A serine sat at the heart of this site, on a helix between an arginine and a phenylalanine, with a second helix running alongside. The target was an antibiotic biosynthesis monooxygenase from Alphaproteobacteria, or possibly one domain of it, and the binder was an 87-residue minibinder. All the structures and binding effects described here came from computer prediction, not from laboratory measurement.

Target: MPAFTVLAIHRVKAGMRATWAELATVNAEAARSEPGCLQFDVVLSDEEPNMAFLVEMYVDRAAWDAHLQKPYCRSFMSAIETMLVDRTRMLGGRVET

Starting binder: MTREEYREALEEALESLDGEEPVDDIEVIVTVNEDQFVFIGIDEDGSVFLLSLDRETGEIFMGSPKGISFADLLRKAIEFIDEYFAQ

Predicted structure:
Amino acid sequence: MPAFTVLAIHRVKAGMRATWAELATVNAEAARSEPGCLQFDVVLSDEEPNMAFLVEMYVDRAAWDAHLQKPYCRSFMSAIETMLVDRTRMLGGRVET
Amino acid sequence: MTREEYREALEEALESLDGEEPVDDIEVIVTVNEDQFVFIGIDEDGSVFLLSLDRETGEIFMGSPKGISFADLLRKAIEFIDEYFAQ
Repeated sequence: MPAFTVLAIHRVKAGMRATWAELATVNAEAARSEPGCLQFDVVLSDEEPNMAFLVEMYVDRAAWDAHLQKPYCRSFMSAIETMLVDRTRMLGGRVET
Repeated sequence: MTREEYREALEEALESLDGEEPVDDIEVIVTVNEDQFVFIGIDEDGSVFLLSLDRETGEIFMGSPKGISFADLLRKAIEFIDEYFAQ
């Protein structure tokens, strides 16, 4: 089955991206120990200084749902809620080659 | 959960850090929602300390990219809990 993929696109308020990145790193390091998490990357846009992304891959949708319930994920989401202009999630299956 | 239960959880975490050096001059940002009390400490170098307290279970999460003591942030969290429930 294709890996369940999440692209979380964050538009961060001016001056807050470095703080966002450190908070996202705490979440990412904990997430990588989850049995169903295949990949969790924190990415800063080179072209857009306030844009940043999470690229996440899980064995299935249920593994992503389990991640969302983790204390470190809930804490990350709560911590950043006032740092964001907006956020979009796109969900998909990784094309295997 | 009650104020005393939250305080006890935070105090227990603080006691486990006995003898650790404080992190001076931290800025603290507090976010409260229906699920959590969240305390973000920011030191003078811009490094972050994330401390959260689950409102349903009392579970504490502490995380930082930098391996520094949470003692000062925990003390500020205890003060906040006292003030929050004093209303």

That serine was the target's S75. Its helix also carried Y72, R74, S78 and A79, while the neighbouring one carried E22, L23, T25 and V26. The binder laid a four-stranded sheet across both. Each design was built on the reference, meaning the best design so far, and compared with it.

## Design 1: positions 38 and 61

Changing V to Y at position 38 and F to Q at position 61 probably caused a large impairment in predicted binding. On the binder's second strand, V38 had rested against the target's A79, and on the fourth, F61 had covered V26 and Y72. The variant could not be placed reliably on the target. Crowding near A79 or the loss of a hydrophobic ring could each have been responsible.

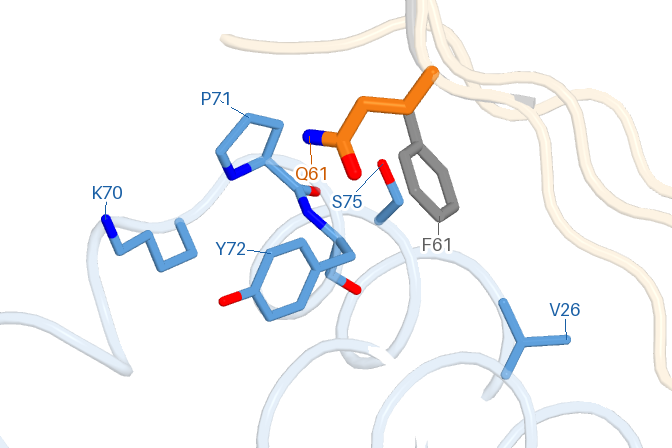
F to Q at position 61, laid onto the earlier pose near V26, Y72 and S75, with the old side chain gray, the new one orange and target residues blue. Only one of the repeated predictions is pictured each time, with dashes for its possible hydrogen bonds; a bond that most other predictions lack is treated as absent in the text.

## Design 2: positions 40 and 50

After I to R at position 40 and L to H at position 50, predicted binding deteriorated sharply. The binder's I40 (second strand) and L50 (third strand) had both leaned on the target's L23, with I40 also reaching A79 and L50 reaching S75. No dependable complex emerged. Burying charged or polar groups against a leucine is usually costly, though the two edits could not be judged separately.

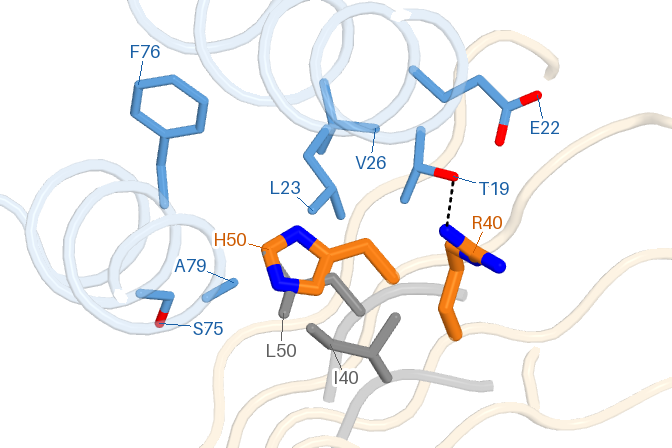
I to R at position 40 and L to H at position 50, near the target's L23, S75 and A79.

## Design 3: positions 35 and 38

With D to E at position 35 and V to T at position 38, modelled binding was impaired. The binder's D35, in a loop, had only grazed the target's R74, and the variant's placement was uncertain. Threonine keeps valine's shape but swaps a methyl for a hydroxyl, perhaps a poor trade against the target's A79. The longer acid may also have contributed.

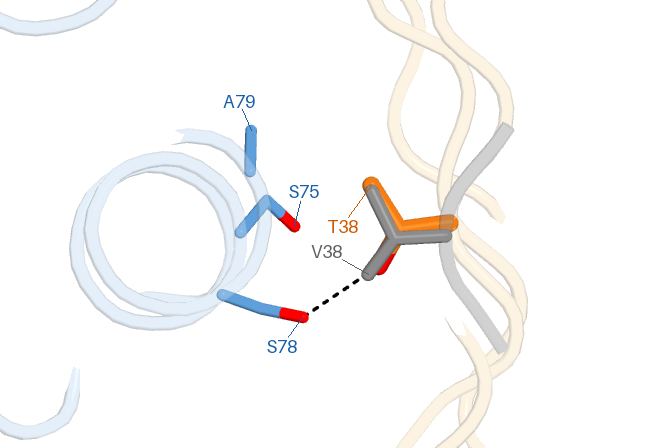
V to T at position 38, beside the target's S75, S78 and A79.

## Design 4: positions 33 and 48

Following N to H at position 33 and V to L at position 48, the binder was expected to hold the target far less well than the reference did. Its N33, on the first strand, had hydrogen-bonded to the target's S78, and its V48, on the third, had sat against E22 and L23. Both replacements were bulkier, so either might have held the sheet off the helices, but there was no trustworthy pose to check.

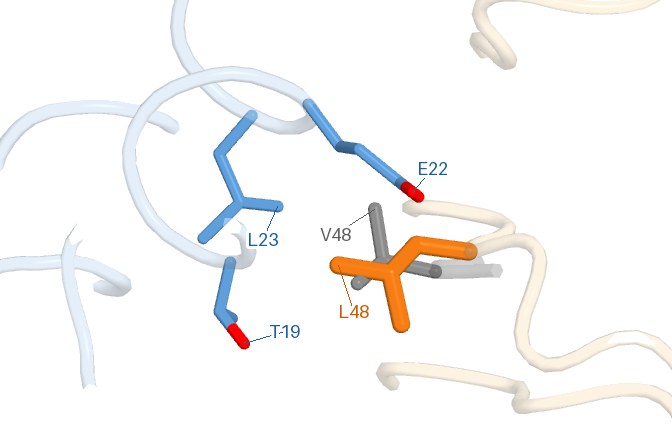
V to L at position 48, near the target's T19, E22 and L23.

## Design 5: positions 33 and 40

N to T at position 33 with I to L at position 40 was probably a wash for predicted binding. T33 only brushed the target's S78, and L40 kept L23 but let go of A79. The binder's V38 moved from A79 to S75, its D35 gained a salt bridge with R74, and its Q36 gained a hydrogen bond to the backbone of P71. Gains and losses apparently balanced, and the reference stayed unchanged.

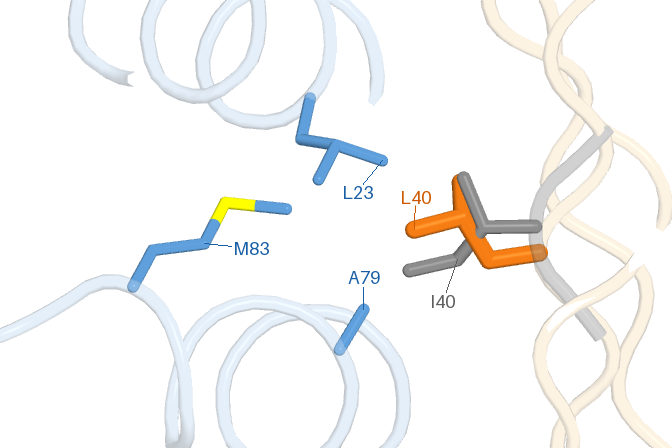
I to L at position 40, with the target's L23, A79 and M83.

## Design 6: position 36

After Q to W at position 36, computed binding fell steeply. From the binder's second strand, Q36 had lain against the target's R74 and hydrogen-bonded to both the side chain and backbone of S75. The variant had no convincing docked arrangement. A broad, rigid indole may not have fitted where a slender, flexible chain had.

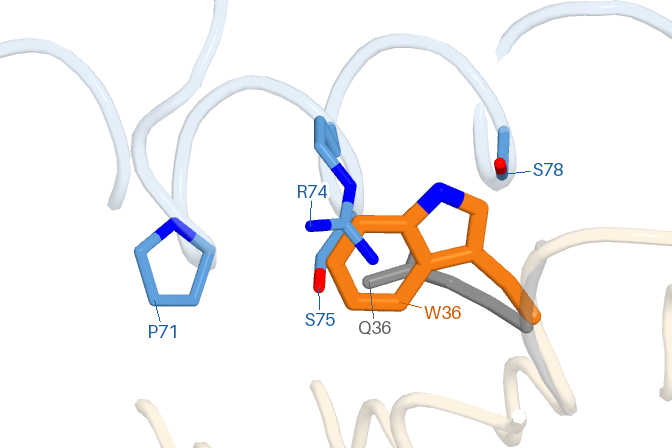
Q to W at position 36, laid onto the earlier pose beside the target's R74, S75 and S78.

## Design 7: position 85

With F to Y at position 85, predicted binding was preserved. This residue sat on the binder's second helix and made no lasting contact with the target in either form, so the added hydroxyl presumably had nothing to offer the interface. The edit was not kept.

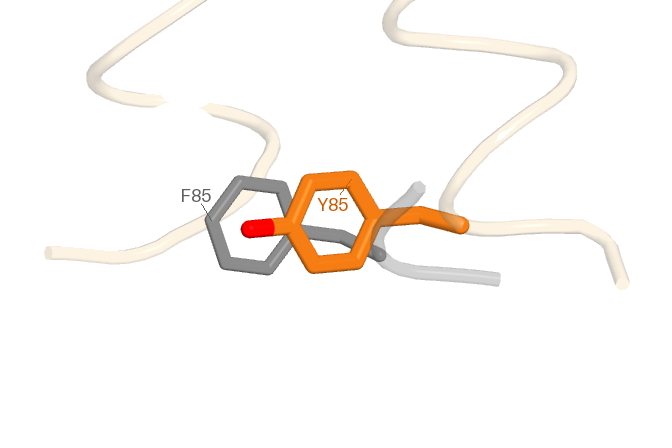
F to Y at position 85, with no target residue close enough to draw.

## Design 8: position 50

Following L to S at position 50, the target was predicted to be bound less well than by the reference. The binder's L50 had spanned the two helices, touching L23 on one and S75 on the other. Serine was likely too short and polar to fill that space, although the modelled complex was too uncertain to confirm it.

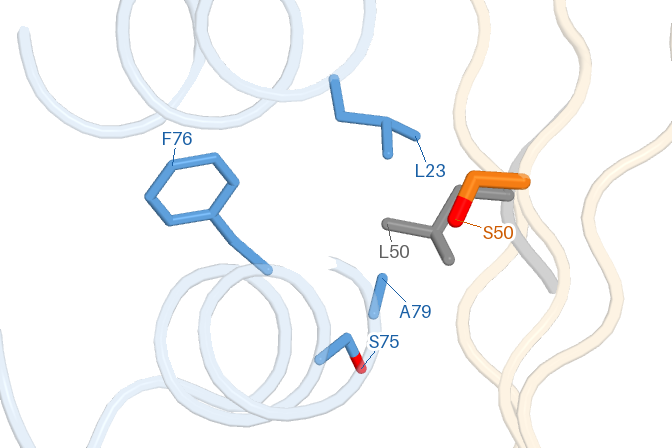
L to S at position 50, facing the target's L23, S75, F76 and A79.

## Design 9: position 33

N to Y at position 33 was a probable large impairment, by the prediction. The hydrogen bond to the target's S78 had come from a compact amide, and no reliable pose was found with tyrosine. Since design 5 had tolerated threonine with hardly any S78 contact, the ring's bulk seemed a likelier cause than the missing bond.

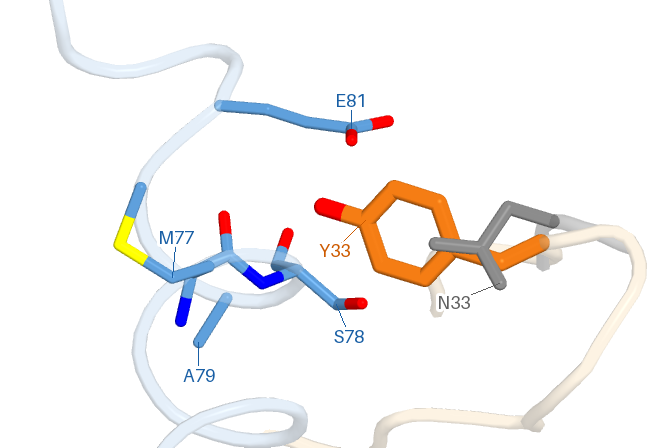
N to Y at position 33, laid onto the earlier pose near the target's S78, A79 and E81.

## Design 10: position 65

After P to D at position 65, modelled binding deteriorated badly. The binder's P65, in a loop after the fourth strand, had nestled against the target's E22 and V26. The variant found no settled position on the target. Aspartate would have put a negative charge beside E22, so repulsion was a reasonable guess.

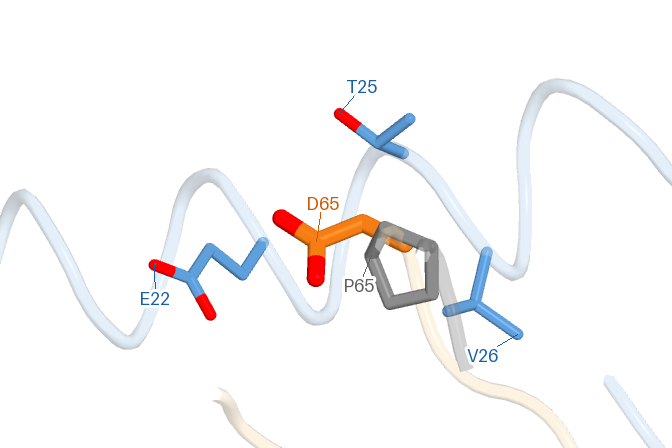
P to D at position 65, next to the target's E22, T25 and V26.

## Design 11: position 65

With P to Y at position 65, predicted binding was impaired, though less severely than with aspartate. Again there was no credible pose. Tyrosine avoided the charge, but it may have been too large for the spot proline had occupied against the target's E22 and V26.

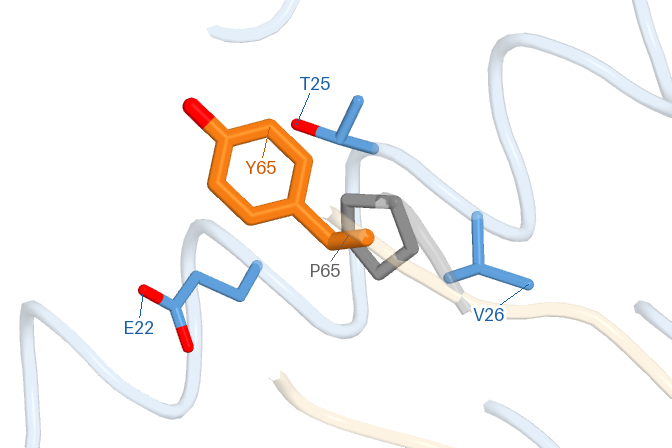
P to Y at position 65, next to the target's E22, T25 and V26.

## Design 12: position 61

Following F to L at position 61, binding was expected to be far weaker than for the reference. Leucine kept the hydrophobic character, yet the binder could no longer be docked with confidence. That suggested the target's V26 and Y72 needed the reach or the flat face of the phenyl ring.

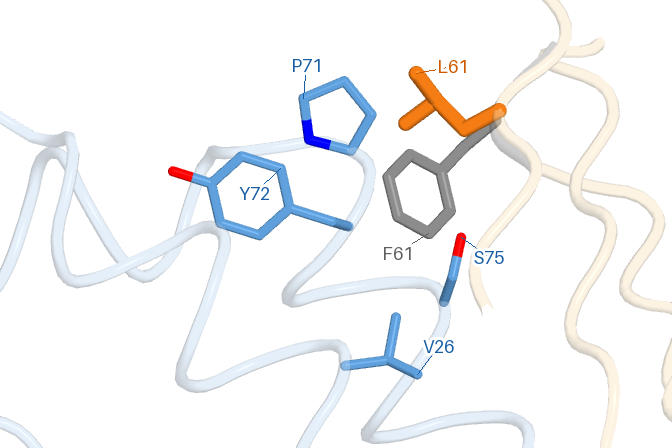
F to L at position 61, among the target's V26, P71, Y72 and S75.

## Design 13: position 61

F to M at position 61 also came out as a probable large loss in predicted binding. Methionine is longer and more adaptable than leucine, but it gave no dependable complex either. Together the variants pointed to ring shape, beyond mere greasiness, as what suited the target's V26 and Y72.

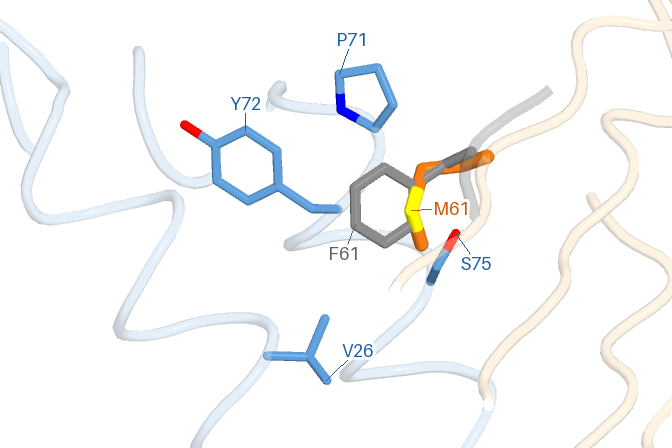
F to M at position 61, among the target's V26, P71, Y72 and S75.

## Design 14: position 36

After Q to M at position 36, predicted binding improved. M36 gave up glutamine's hydrogen bonds to the target's S75, stayed against R74 and added packing on S78. Polar groups pay to shed water when buried, so those bonds may have been worth less than a snug nonpolar contact. Unlike tryptophan, methionine also remained slim and flexible. This became the reference.

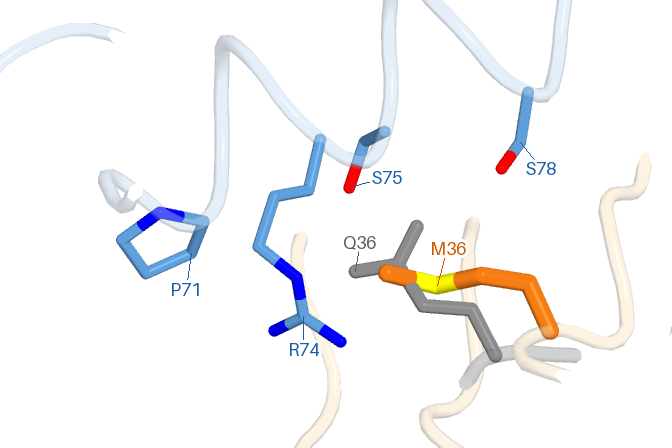
Q to M at position 36, against the target's R74, S75 and S78.

## Design 15: position 50

With L to W at position 50, computed binding was impaired. W50 retained the target's L23, reached V26 and F76, and hydrogen-bonded to S75, but the binder's F61 lost its contact with V26. The indole seemed to have gained its contacts at the expense of an important neighbour, so a richer contact list did not mean a better fit. The binder kept L50.

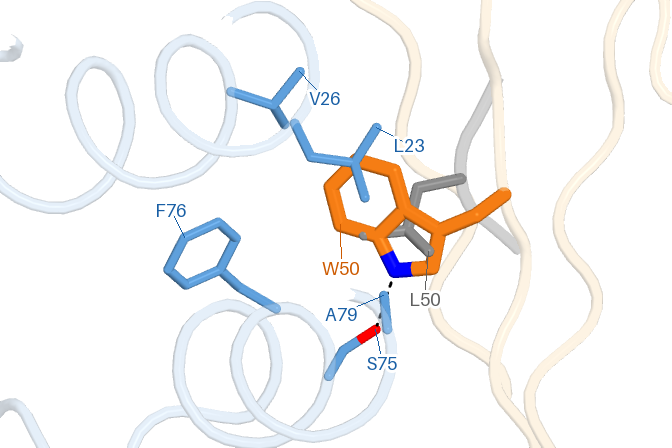
L to W at position 50, among the target's L23, V26, S75 and F76.

## Design 16: position 65

Following P to T at position 65, the target was predicted to be bound better than by the reference. Where proline had touched the target's E22 and V26, T65 hydrogen-bonded to E22 and packed against E22 and T25. The binder's I40 picked up contact with L23, while its V48 lost a backbone hydrogen bond to E22. A small, neutral donor plausibly suited the glutamate in a way that an acid or a large ring had not. The edit joined M36 in the reference.

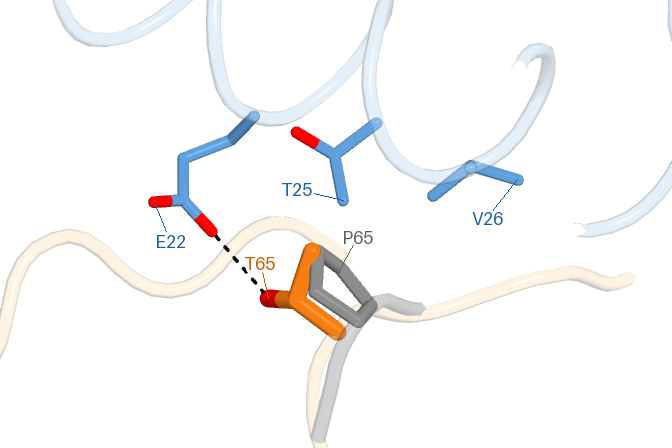
P to T at position 65, beside the target's E22, T25 and V26.

## Design 17: positions 44 and 47

E to A at position 44 with S to H at position 47 was a probable improvement in predicted binding. The binder's loop position 44 had no persistent target contact before or after, and position 47, on the third strand, only skimmed the target's E22 in both forms. The contacts did not explain the gain, and neither edit could be credited alone. Both were kept.

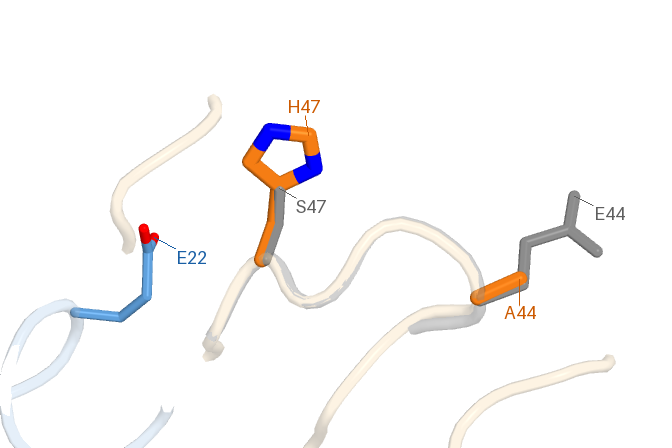
E to A at position 44 and S to H at position 47, with the target's E22.

Design 17 was the best overall, carrying M36, A44, H47 and T65. It was predicted to bind far better than the starting binder, and its interface was modelled with confidence.

Final binder: MTREEYREALEEALESLDGEEPVDDIEVIVTVNEDMFVFIGIDADGHVFLLSLDRETGEIFMGSTKGISFADLLRKAIEFIDEYFAQ

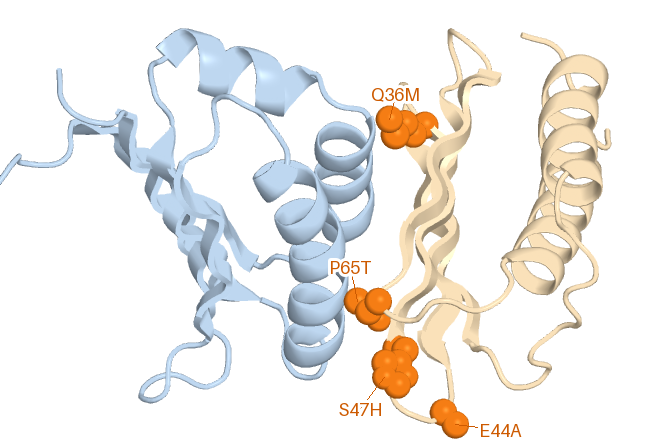
The whole final complex, with the target pale blue, the binder pale orange and side chains that differ from the start as orange spheres.

The predictions favored a hydrophobic sheet face of closely matched side chains. The binder's F61, which ended up against the target's V26, P71, Y72 and S75, appeared to need its ring. Leucine suited position 50, over L23 and S75, better than anything smaller or larger that was tried. V38, I40 and V48 completed the face over S78, A79, L23 and E22, though they were only tested in paired edits, and leucine was tolerated at 40 in one of those. Position 36 favored a slim nonpolar chain along R74, S75 and S78.

Around that core, the predictions favored compact polar residues: T65 for the target's E22, and N33 for S78 and E81. The binder's S52 hydrogen-bonded to S75 and its D54 formed a salt bridge with R74, but neither was varied. The choices to avoid, as modelled, were large rings at binder positions 33, 36, 50 and 65, an acid facing the target's E22, polar replacements in the hydrophobic core, and giving up the phenylalanine at 61.